The binder in this run, a nanobody, covers a largely helical surface of the target protein LscR. The surface includes a patch of hydrophobic side chains and neighbouring loops that offer polar groups and exposed backbone. The nanobody reaches it mainly through two of its own loops, CDR2 and CDR3.

Target sequence: MQTTGSHGMNEILDQLRKEFATPCPSLSAVRERYFSHLSNDRNLLRKINAGRIDLKVSRTGGSRQGHPFVYLHDLAKYLSAIVTNRAA

Starting nanobody: QVQLQESGGGLVQPGGSLRLSCAASGDFFSLIAVGWYRQAPGHQRELVAVKAGSLFILYTESVKGRFTISRDNARKMVYLQMNSLKPEDTAVYYCNARRQIYSGGKITYEDYWGQGTQVTVSS

Predicted structure:
């Protein structure tokens, strides 16, 4: 049961911390590394807003006018959900 | 629908190398994750390596620095390069892929498995 962390949320988060200099990289930085097949942030946001990518995006100041960024723990949650859980 | 076919297994000496290949048929670009798992006699199937999205890669600790997973979109192939092989790497290796299904406003996942290829590292 801590087993969502078997490959594990903690391992994924540790790897992300080594890849990014901040716990809250910009949406652009995340897109360039993990969604590079999407040509711009608007395309990524469109998929997120439509529910096709289950990634939580945050905004500076908590408003829609703020710059979009992603907490690493939210990125780790996304990655954990898409890796195959195989211990069955 | 996706079908996976592994190849490249065999018998090698300790310290040797093998490259496993996994040919995918069907909708390769819908695969959000590809991976390799292995099962030794008397053990459960365990993760070896997984590649998700364009850059995320996770390895089980015992193979870090020795194994490399890669994905070739043009050829619809997934590879596992295995170097510095040890007797404890002996297992049937399975290619795995995961497809995301978006339907009814919800995301669900579908897993595909190959039939396996035997890797034996003689002691």
């Amino acid at each position: 049961m801590q087993t969502t962390g078997s490959h594990g949320m903690n391992e994924i988060l540790d790897q992300l911390r080594k890849e990014f200099a901040t716990p809250c990289p910009s949406l652009s930085a995340v897109r360039e590394r993990y969604f590079s097949h999407l040509s711009n942030d608007r395309n990524l946001l469109r998929k997120i807003n439509a529910g096709r990518i289950d990634l939580k995006v945050s905004r500076t100041g908590g408003s829609r006018q703020g710059h979009p960024f992603v907490y690493l723990h939210d990125l780790a949650k996304y990655l954990s959900a898409i890796v195959t859980n195989r211990a069955a | 629908q996706v079908q996976l076919q592994e190849s490249g297994g065999g018998l090698v000496q300790p310290g040797g190398s093998l490259r496993l290949s996994c040919a995918a048929s069907g909708d390769f670009f819908s695969l959000i994750a590809v991976g390799w798992y292995r099962q030794a006699p008397g053990h459960q199937r365990e993760l070896v390596a997984v590649k998700a999205g364009s850059l995320f890669i996770l390895y089980t600790e015992s193979v870090k620095g020795r194994f490399t997973i890669s994905r070739d979109n043009a050829r619809k192939m997934v590879y596992l390069q295995m170097n510095s092989l040890k007797p404890e790497d002996t297992a049937v290796y399975y290619c795995n892929a995961r497809r995301q299904i978006y339907s009814g406003g919800k995301i669900t996942y579908e897993d595909y498995w190959g039939q396996g290829t035997q890797v034996t590292v003689s002691s």

All structures and binding effects here are computed; none is measured. Residues are numbered sequentially along each chain, without an antibody numbering scheme. Each round mutates the baseline, the best binder so far.

## Round 1: Positions 50 and 55

In the binder's CDR2, Val50 rests against target Val83 and Leu55 against target Arg33. Does changing Val50 to Tyr and Leu55 to Ile make the association less stable?

Prediction: Yes, much less stable. The variant has no reliably modelled position on the target. Tyrosine may be too large for valine's spot, but either mutation could be responsible.

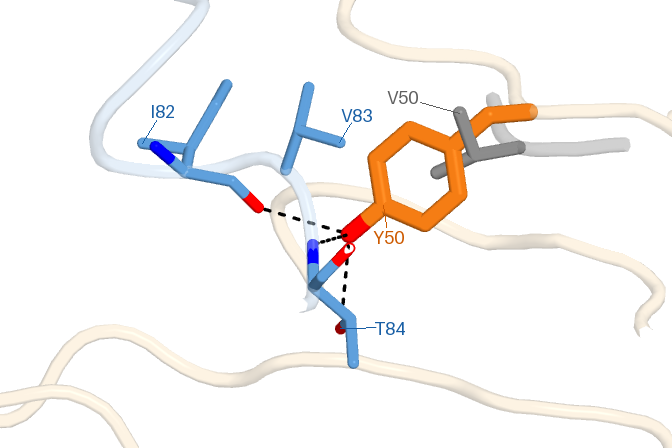
Val50 to Tyr near target Ile82, Val83 and Thr84, with the old side chain gray, the new one orange and target residues blue. The close-ups each come from a single predicted structure, whose polar contacts are dashed; only those that persist from model to model count as bonds in the text.

## Round 2: Position 55

Binder Leu55 leans on target Arg33. Is Leu55 to Gly a gain, a loss or a wash?

Prediction: A gain. Gly55 only grazes target Tyr34, and binder Arg45 picks up a contact with target Ala88. Glycine may relieve crowding or let the loop bend more comfortably. This becomes the baseline.

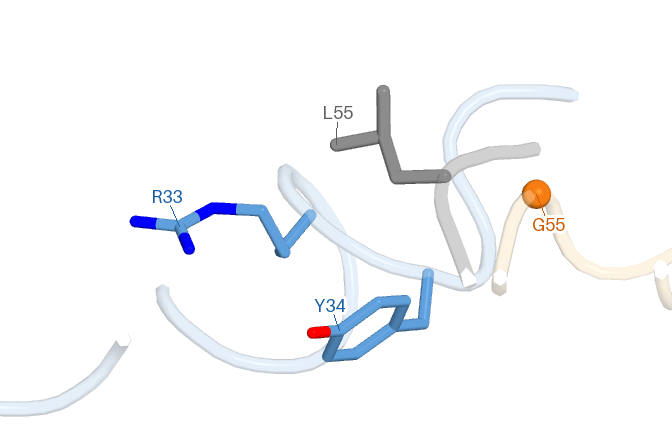
Leu55 to Gly beside target Arg33 and Tyr34.

## Round 3: Positions 59 and 98

Binder Tyr59, in CDR2, has no lasting target contact. Arg98, in CDR3, hydrogen-bonds to the target backbone at Ala81 and Val83 and packs against Ile82 and Thr84, close to the target's similarly charged Arg86. Do Tyr59 to Phe and Arg98 to Glu affect binding?

Prediction: They seem to: binding weakens sharply. No dependable pose emerges. Glutamate might look like a partner for target Arg86, but it cannot donate arginine's hydrogen bonds to backbone carbonyls. That is the likelier cause, though neither mutation is tested alone.

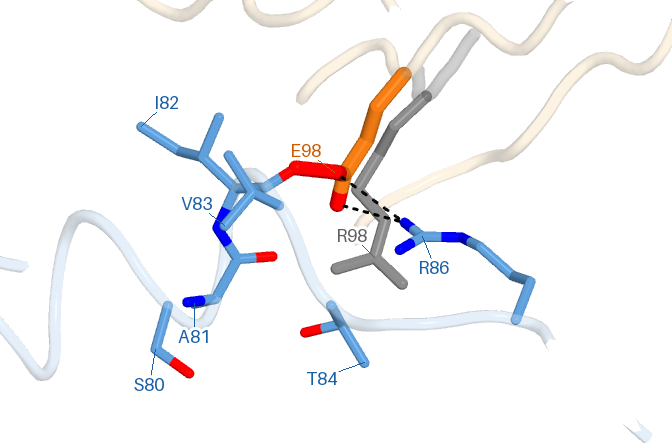
Arg98 to Glu near target Ala81, Ile82, Val83, Thr84 and Arg86.

## Round 4: Positions 59 and 109

Binder Tyr59 lacks a steady partner, while Tyr109 in CDR3 lies on target Ala81 and Ile82. Do Tyr59 to Ser and Tyr109 to Glu improve on the baseline?

Prediction: No, they are a step backward. Glu109 forms a salt bridge with target Arg86, and Ser59 brushes target Glu11. The binder shifts, its Ser54 hydrogen-bonding to the backbone of target Arg33 and its Arg45 leaving target Ala88. The new polar contacts apparently fail to offset the paired changes.

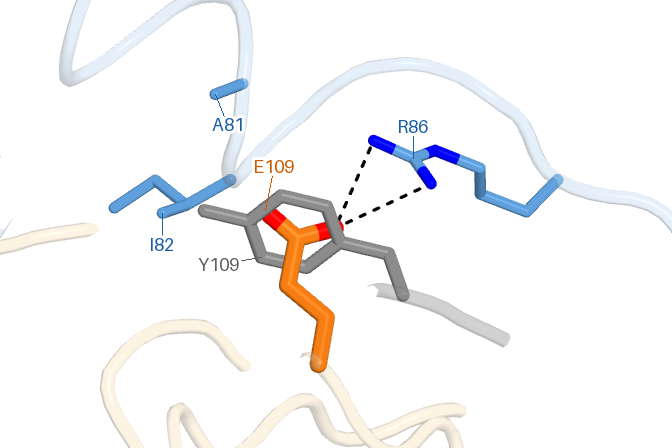
Tyr109 to Glu near target Ala81, Ile82 and Arg86.

## Round 5: Positions 56 and 109

Binder Phe56, in CDR2, nestles among target Ile12, Gln15, Tyr34 and Leu79, and Tyr109 covers target Ala81 and Ile82. Do Phe56 to Tyr and Tyr109 to Phe destabilize the complex?

Prediction: Yes, it becomes less stable. Tyr56 keeps the same neighbours, Phe109 retains only target Ala81, and binder Arg45 loses target Ala88. One ring gains a hydroxyl as the other loses one, and this round cannot separate their effects.

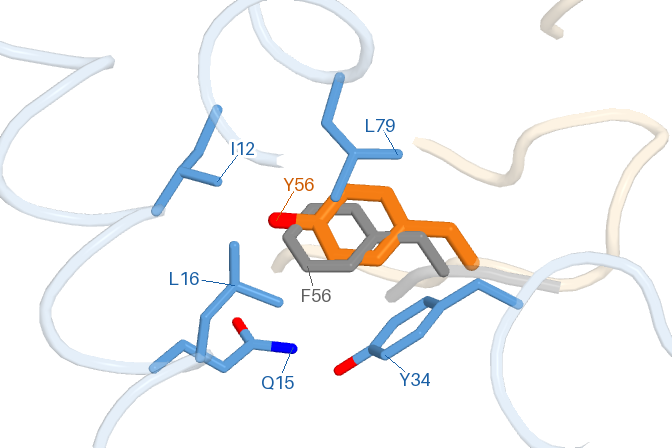
Phe56 to Tyr among target Ile12, Gln15, Leu16, Tyr34 and Leu79.

## Round 6: Position 56

Binder Phe56 sits in the target pocket lined by Ile12, Gln15, Tyr34 and Leu79. Is Phe56 to Tyr alone a gain, a loss or a wash?

Prediction: A loss. The ring touches the same residues, but its hydroxyl gains no hydrogen bond to the target. Burying an unpaired polar group in a mostly greasy pocket is probably costly, which could also account for round 5.

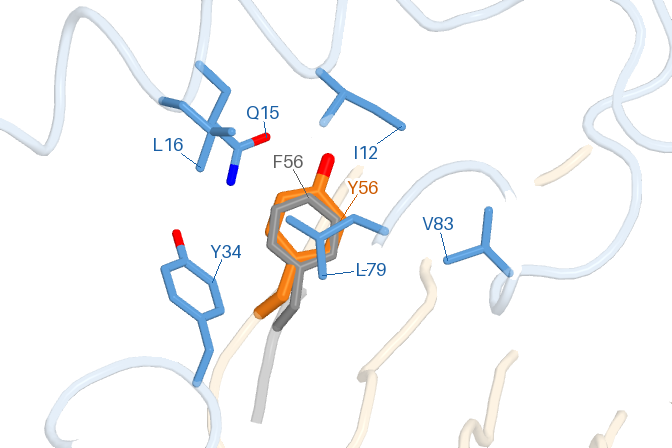
Phe56 to Tyr among target Ile12, Gln15, Leu16, Tyr34, Leu79 and Val83.

## Round 7: Position 55

Binder Gly55 makes only glancing contact with target Tyr34. Does Gly55 to Trp affect binding?

Prediction: It seems to: binding weakens. Trp55 packs against target Arg33 and Tyr34, so more contact is not automatically better. As with leucine, a bulky side chain may keep the loop from its preferred shape.

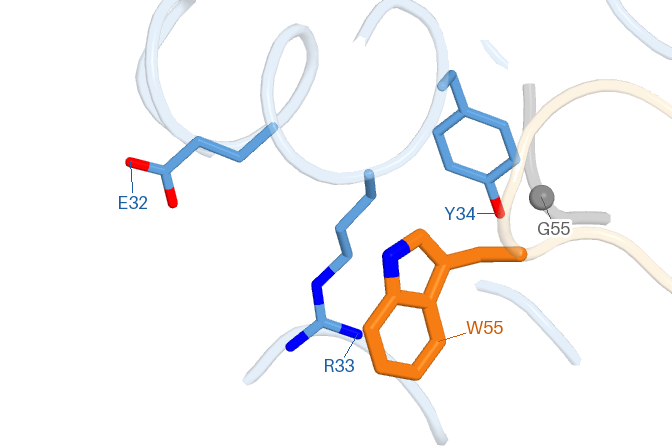
Gly55 to Trp near target Glu32, Arg33 and Tyr34, with the old binder overlaid on the new pose.

## Round 8: Position 107

Binder Ile107, in CDR3, rests on target Arg52. Is Ile107 to Phe an improvement?

Prediction: No, it is a step backward. The ring trades Arg52 for target Gly51, Ile53 and Asp54. The smaller, branched isoleucine may simply fit better along the arginine.

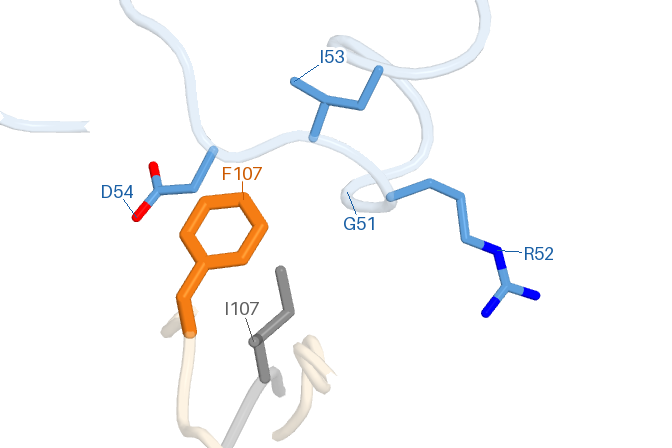
Ile107 to Phe beside target Gly51, Arg52, Ile53 and Asp54.

## Round 9: Position 109

Binder Tyr109 packs against target Ala81 and Ile82. Does Tyr109 to Ile make the association less stable?

Prediction: No, stability is about the same. Ile109 makes no persistent target contact, while binder Arg98 adds a hydrogen bond to the backbone of target Ile82. The ring seems dispensable, or the new bond compensates. The baseline keeps tyrosine.

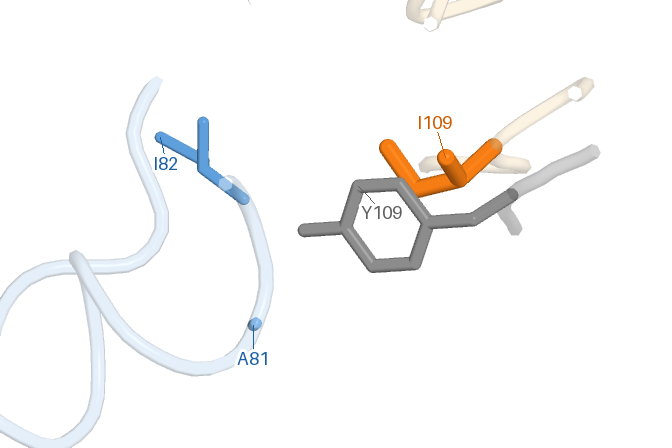
Tyr109 to Ile near target Ala81 and Ile82.

## Round 10: Position 54

Binder Ser54, in CDR2, now only skims target Arg33, Tyr34 and Ser36. Gain, loss or wash for Ser54 to Gly?

Prediction: A large gain. The Gly54 backbone hydrogen-bonds to target Ser36, including a backbone-to-backbone bond, although binder Arg45 loses target Ala88. Without a side chain, the loop can probably settle closer to the target. This is the new baseline.

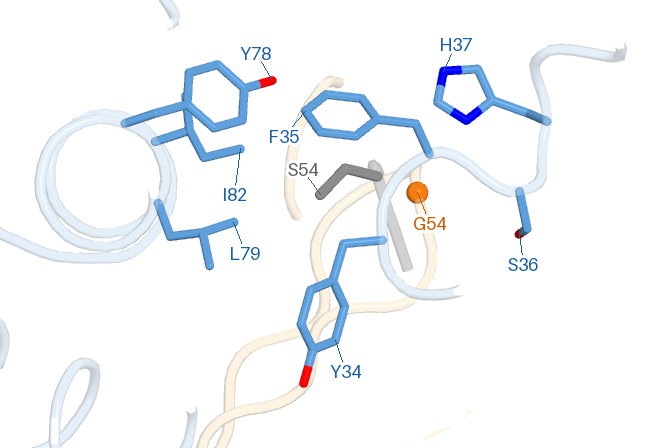
Ser54 to Gly near target Tyr34, Phe35, Ser36 and His37.

## Round 11: Positions 53 and 109

Binder Gly53, in CDR2, just reaches target His37, and Tyr109 lies on target Ala81 and Ile82. Do Gly53 to Leu and Tyr109 to Phe affect binding?

Prediction: They seem to: binding improves. Leu53 packs against target His37, and Phe109 keeps both of tyrosine's partners. The added packing is a plausible reason, but neither mutation is isolated. Both join the baseline.

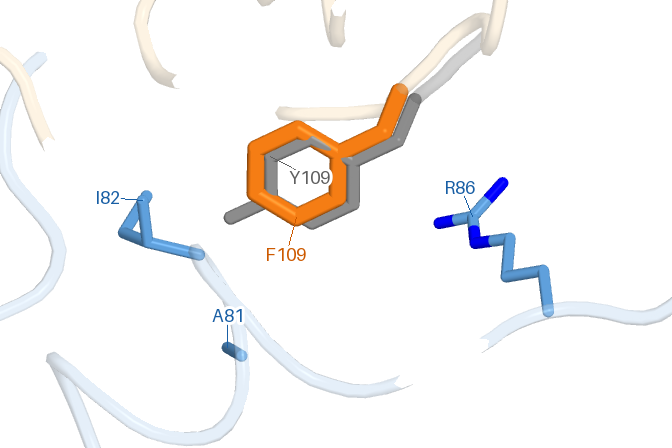
Tyr109 to Phe near target Ala81, Ile82 and Arg86.

## Round 12: Position 56

Binder Phe56 now touches target Val83 as well as Ile12, Gln15, Tyr34 and Leu79. Does Phe56 to Trp beat the baseline?

Prediction: No, the two are roughly equal. Trp56 fills the same pocket and, unlike tyrosine, hydrogen-bonds to target Gln15, which may explain why it is tolerated. Binder Tyr37 and Asn96 gain hydrogen bonds to target Thr84, while binder Leu58 loses target Ile12. Phenylalanine stays.

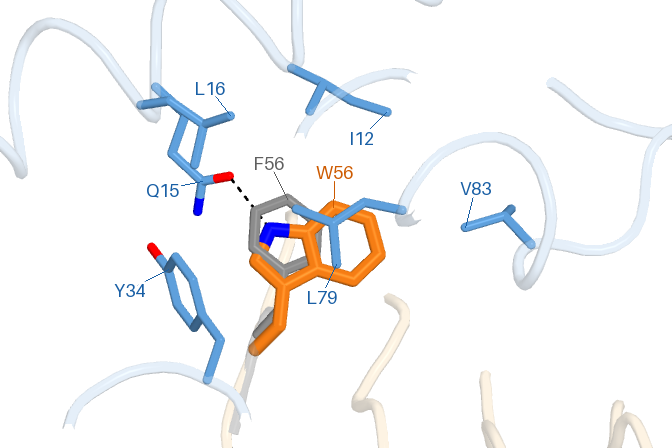
Phe56 to Trp among target Ile12, Gln15, Leu16, Tyr34, Leu79 and Val83.

## Round 13: Positions 56 and 109

Binder Phe56 occupies the pocket around target Ile12 and Leu79, and Phe109 covers target Ala81 and Ile82. Do Phe56 to Leu and Phe109 to Leu make the complex less stable?

Prediction: No, stability hardly changes. Leu56 keeps the pocket contacts and adds a backbone hydrogen bond to target Tyr34, while Leu109 touches target Ile82 and Arg86. Binder Gly54 loses its bonds to target Ser36, and Arg98 its bond to target Ala81. New packing on target Tyr34 and His37 may compensate. The baseline stands.

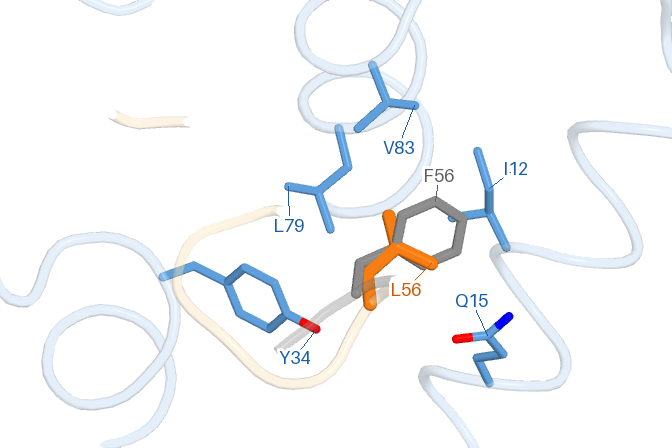
Phe56 to Leu among target Ile12, Gln15, Tyr34, Leu79 and Val83, with the old binder overlaid on the new pose.

## Round 14: Position 55

Binder Gly55 lightly touches target Arg33, Tyr34 and Ser36. Is Gly55 to Phe a gain, a loss or a wash?

Prediction: A large loss. Phe55 packs on target Arg33 and Tyr34, but binder Gly54 loses its bonds to target Ser36. Binder Leu53 also leaves target His37 for Tyr34, Tyr78 and Leu79. Bulk here again appears to disturb the loop's fit.

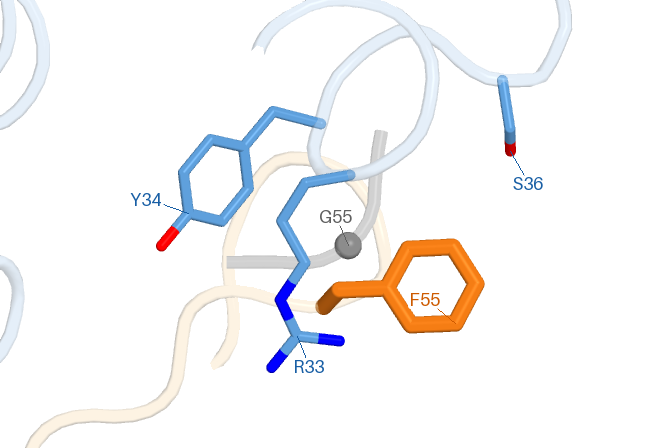
Gly55 to Phe beside target Arg33, Tyr34 and Ser36.

## Round 15: Position 102

Binder Tyr102, in CDR3, hydrogen-bonds to the backbone of target Ala50 and packs on Gly51 and Arg52. Does Tyr102 to Phe affect binding?

Prediction: It doesn't appear to. The packing survives and the hydrogen bond goes, suggesting that bond is worth little more than one to water. Tyrosine remains in the baseline.

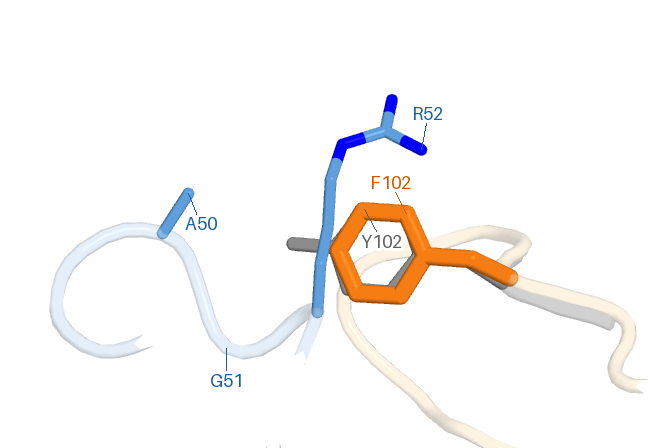
Tyr102 to Phe beside target Ala50, Gly51 and Arg52.

## Round 16: Positions 52 and 54

In the binder's CDR2, Ala52 grazes target Ile82 and Val83, and Gly54 hydrogen-bonds to target Ser36. Are Ala52 to Val and Gly54 to Tyr an improvement?

Prediction: No, they are a large step backward. Val52 packs on target Leu79 and Ile82, and Tyr54 on target His37. The bonds to target Ser36 disappear, binder Phe56 loses target Val83, and binder Arg98 loses its bond to target Ala81. Crowding at position 54 would fit round 10, though valine may contribute.

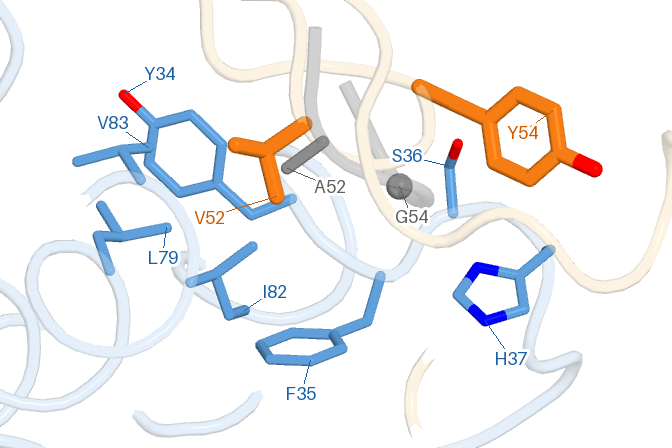
Gly54 to Tyr and Ala52 to Val near target Ser36, His37, Leu79, Ile82 and Val83.

## What LscR wants from a binder

The best design comes from round 11 and carries Gly53 to Leu, Ser54 to Gly, Leu55 to Gly and Tyr109 to Phe. It is predicted to bind far better than the start, with a confidently modelled interface.

Final nanobody: QVQLQESGGGLVQPGGSLRLSCAASGDFFSLIAVGWYRQAPGHQRELVAVKALGGFILYTESVKGRFTISRDNARKMVYLQMNSLKPEDTAVYYCNARRQIYSGGKITFEDYWGQGTQVTVSS

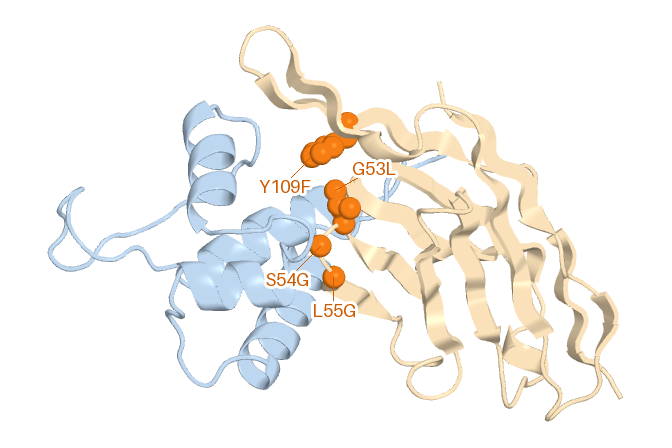
The final complex, with the target pale blue, the binder pale orange and side chains that differ from the start as orange spheres.

In CDR2, the predictions favor glycine at binder positions 54 and 55, where the loop runs close to target Arg33 through Ser36. Leu53 against target His37 accompanies a further predicted gain, shared with Phe109. Binder position 56 needs a hydrophobic side chain for the pocket around target Ile12, Tyr34 and Leu79: phenylalanine and tryptophan fare alike, and leucine holds up in a paired change.

In CDR3, they favor keeping Arg98 for its hydrogen bonds to the target backbone, and Ile107 against target Arg52. Binder position 102 accepts tyrosine or phenylalanine, and 109 tolerates several hydrophobic residues.

The predictions argue against bulk at binder positions 54 and 55, tyrosine at 56 and phenylalanine at 107. Tyrosine at 50 and glutamate at 98 or 109 also look unpromising, though each appears only alongside another mutation.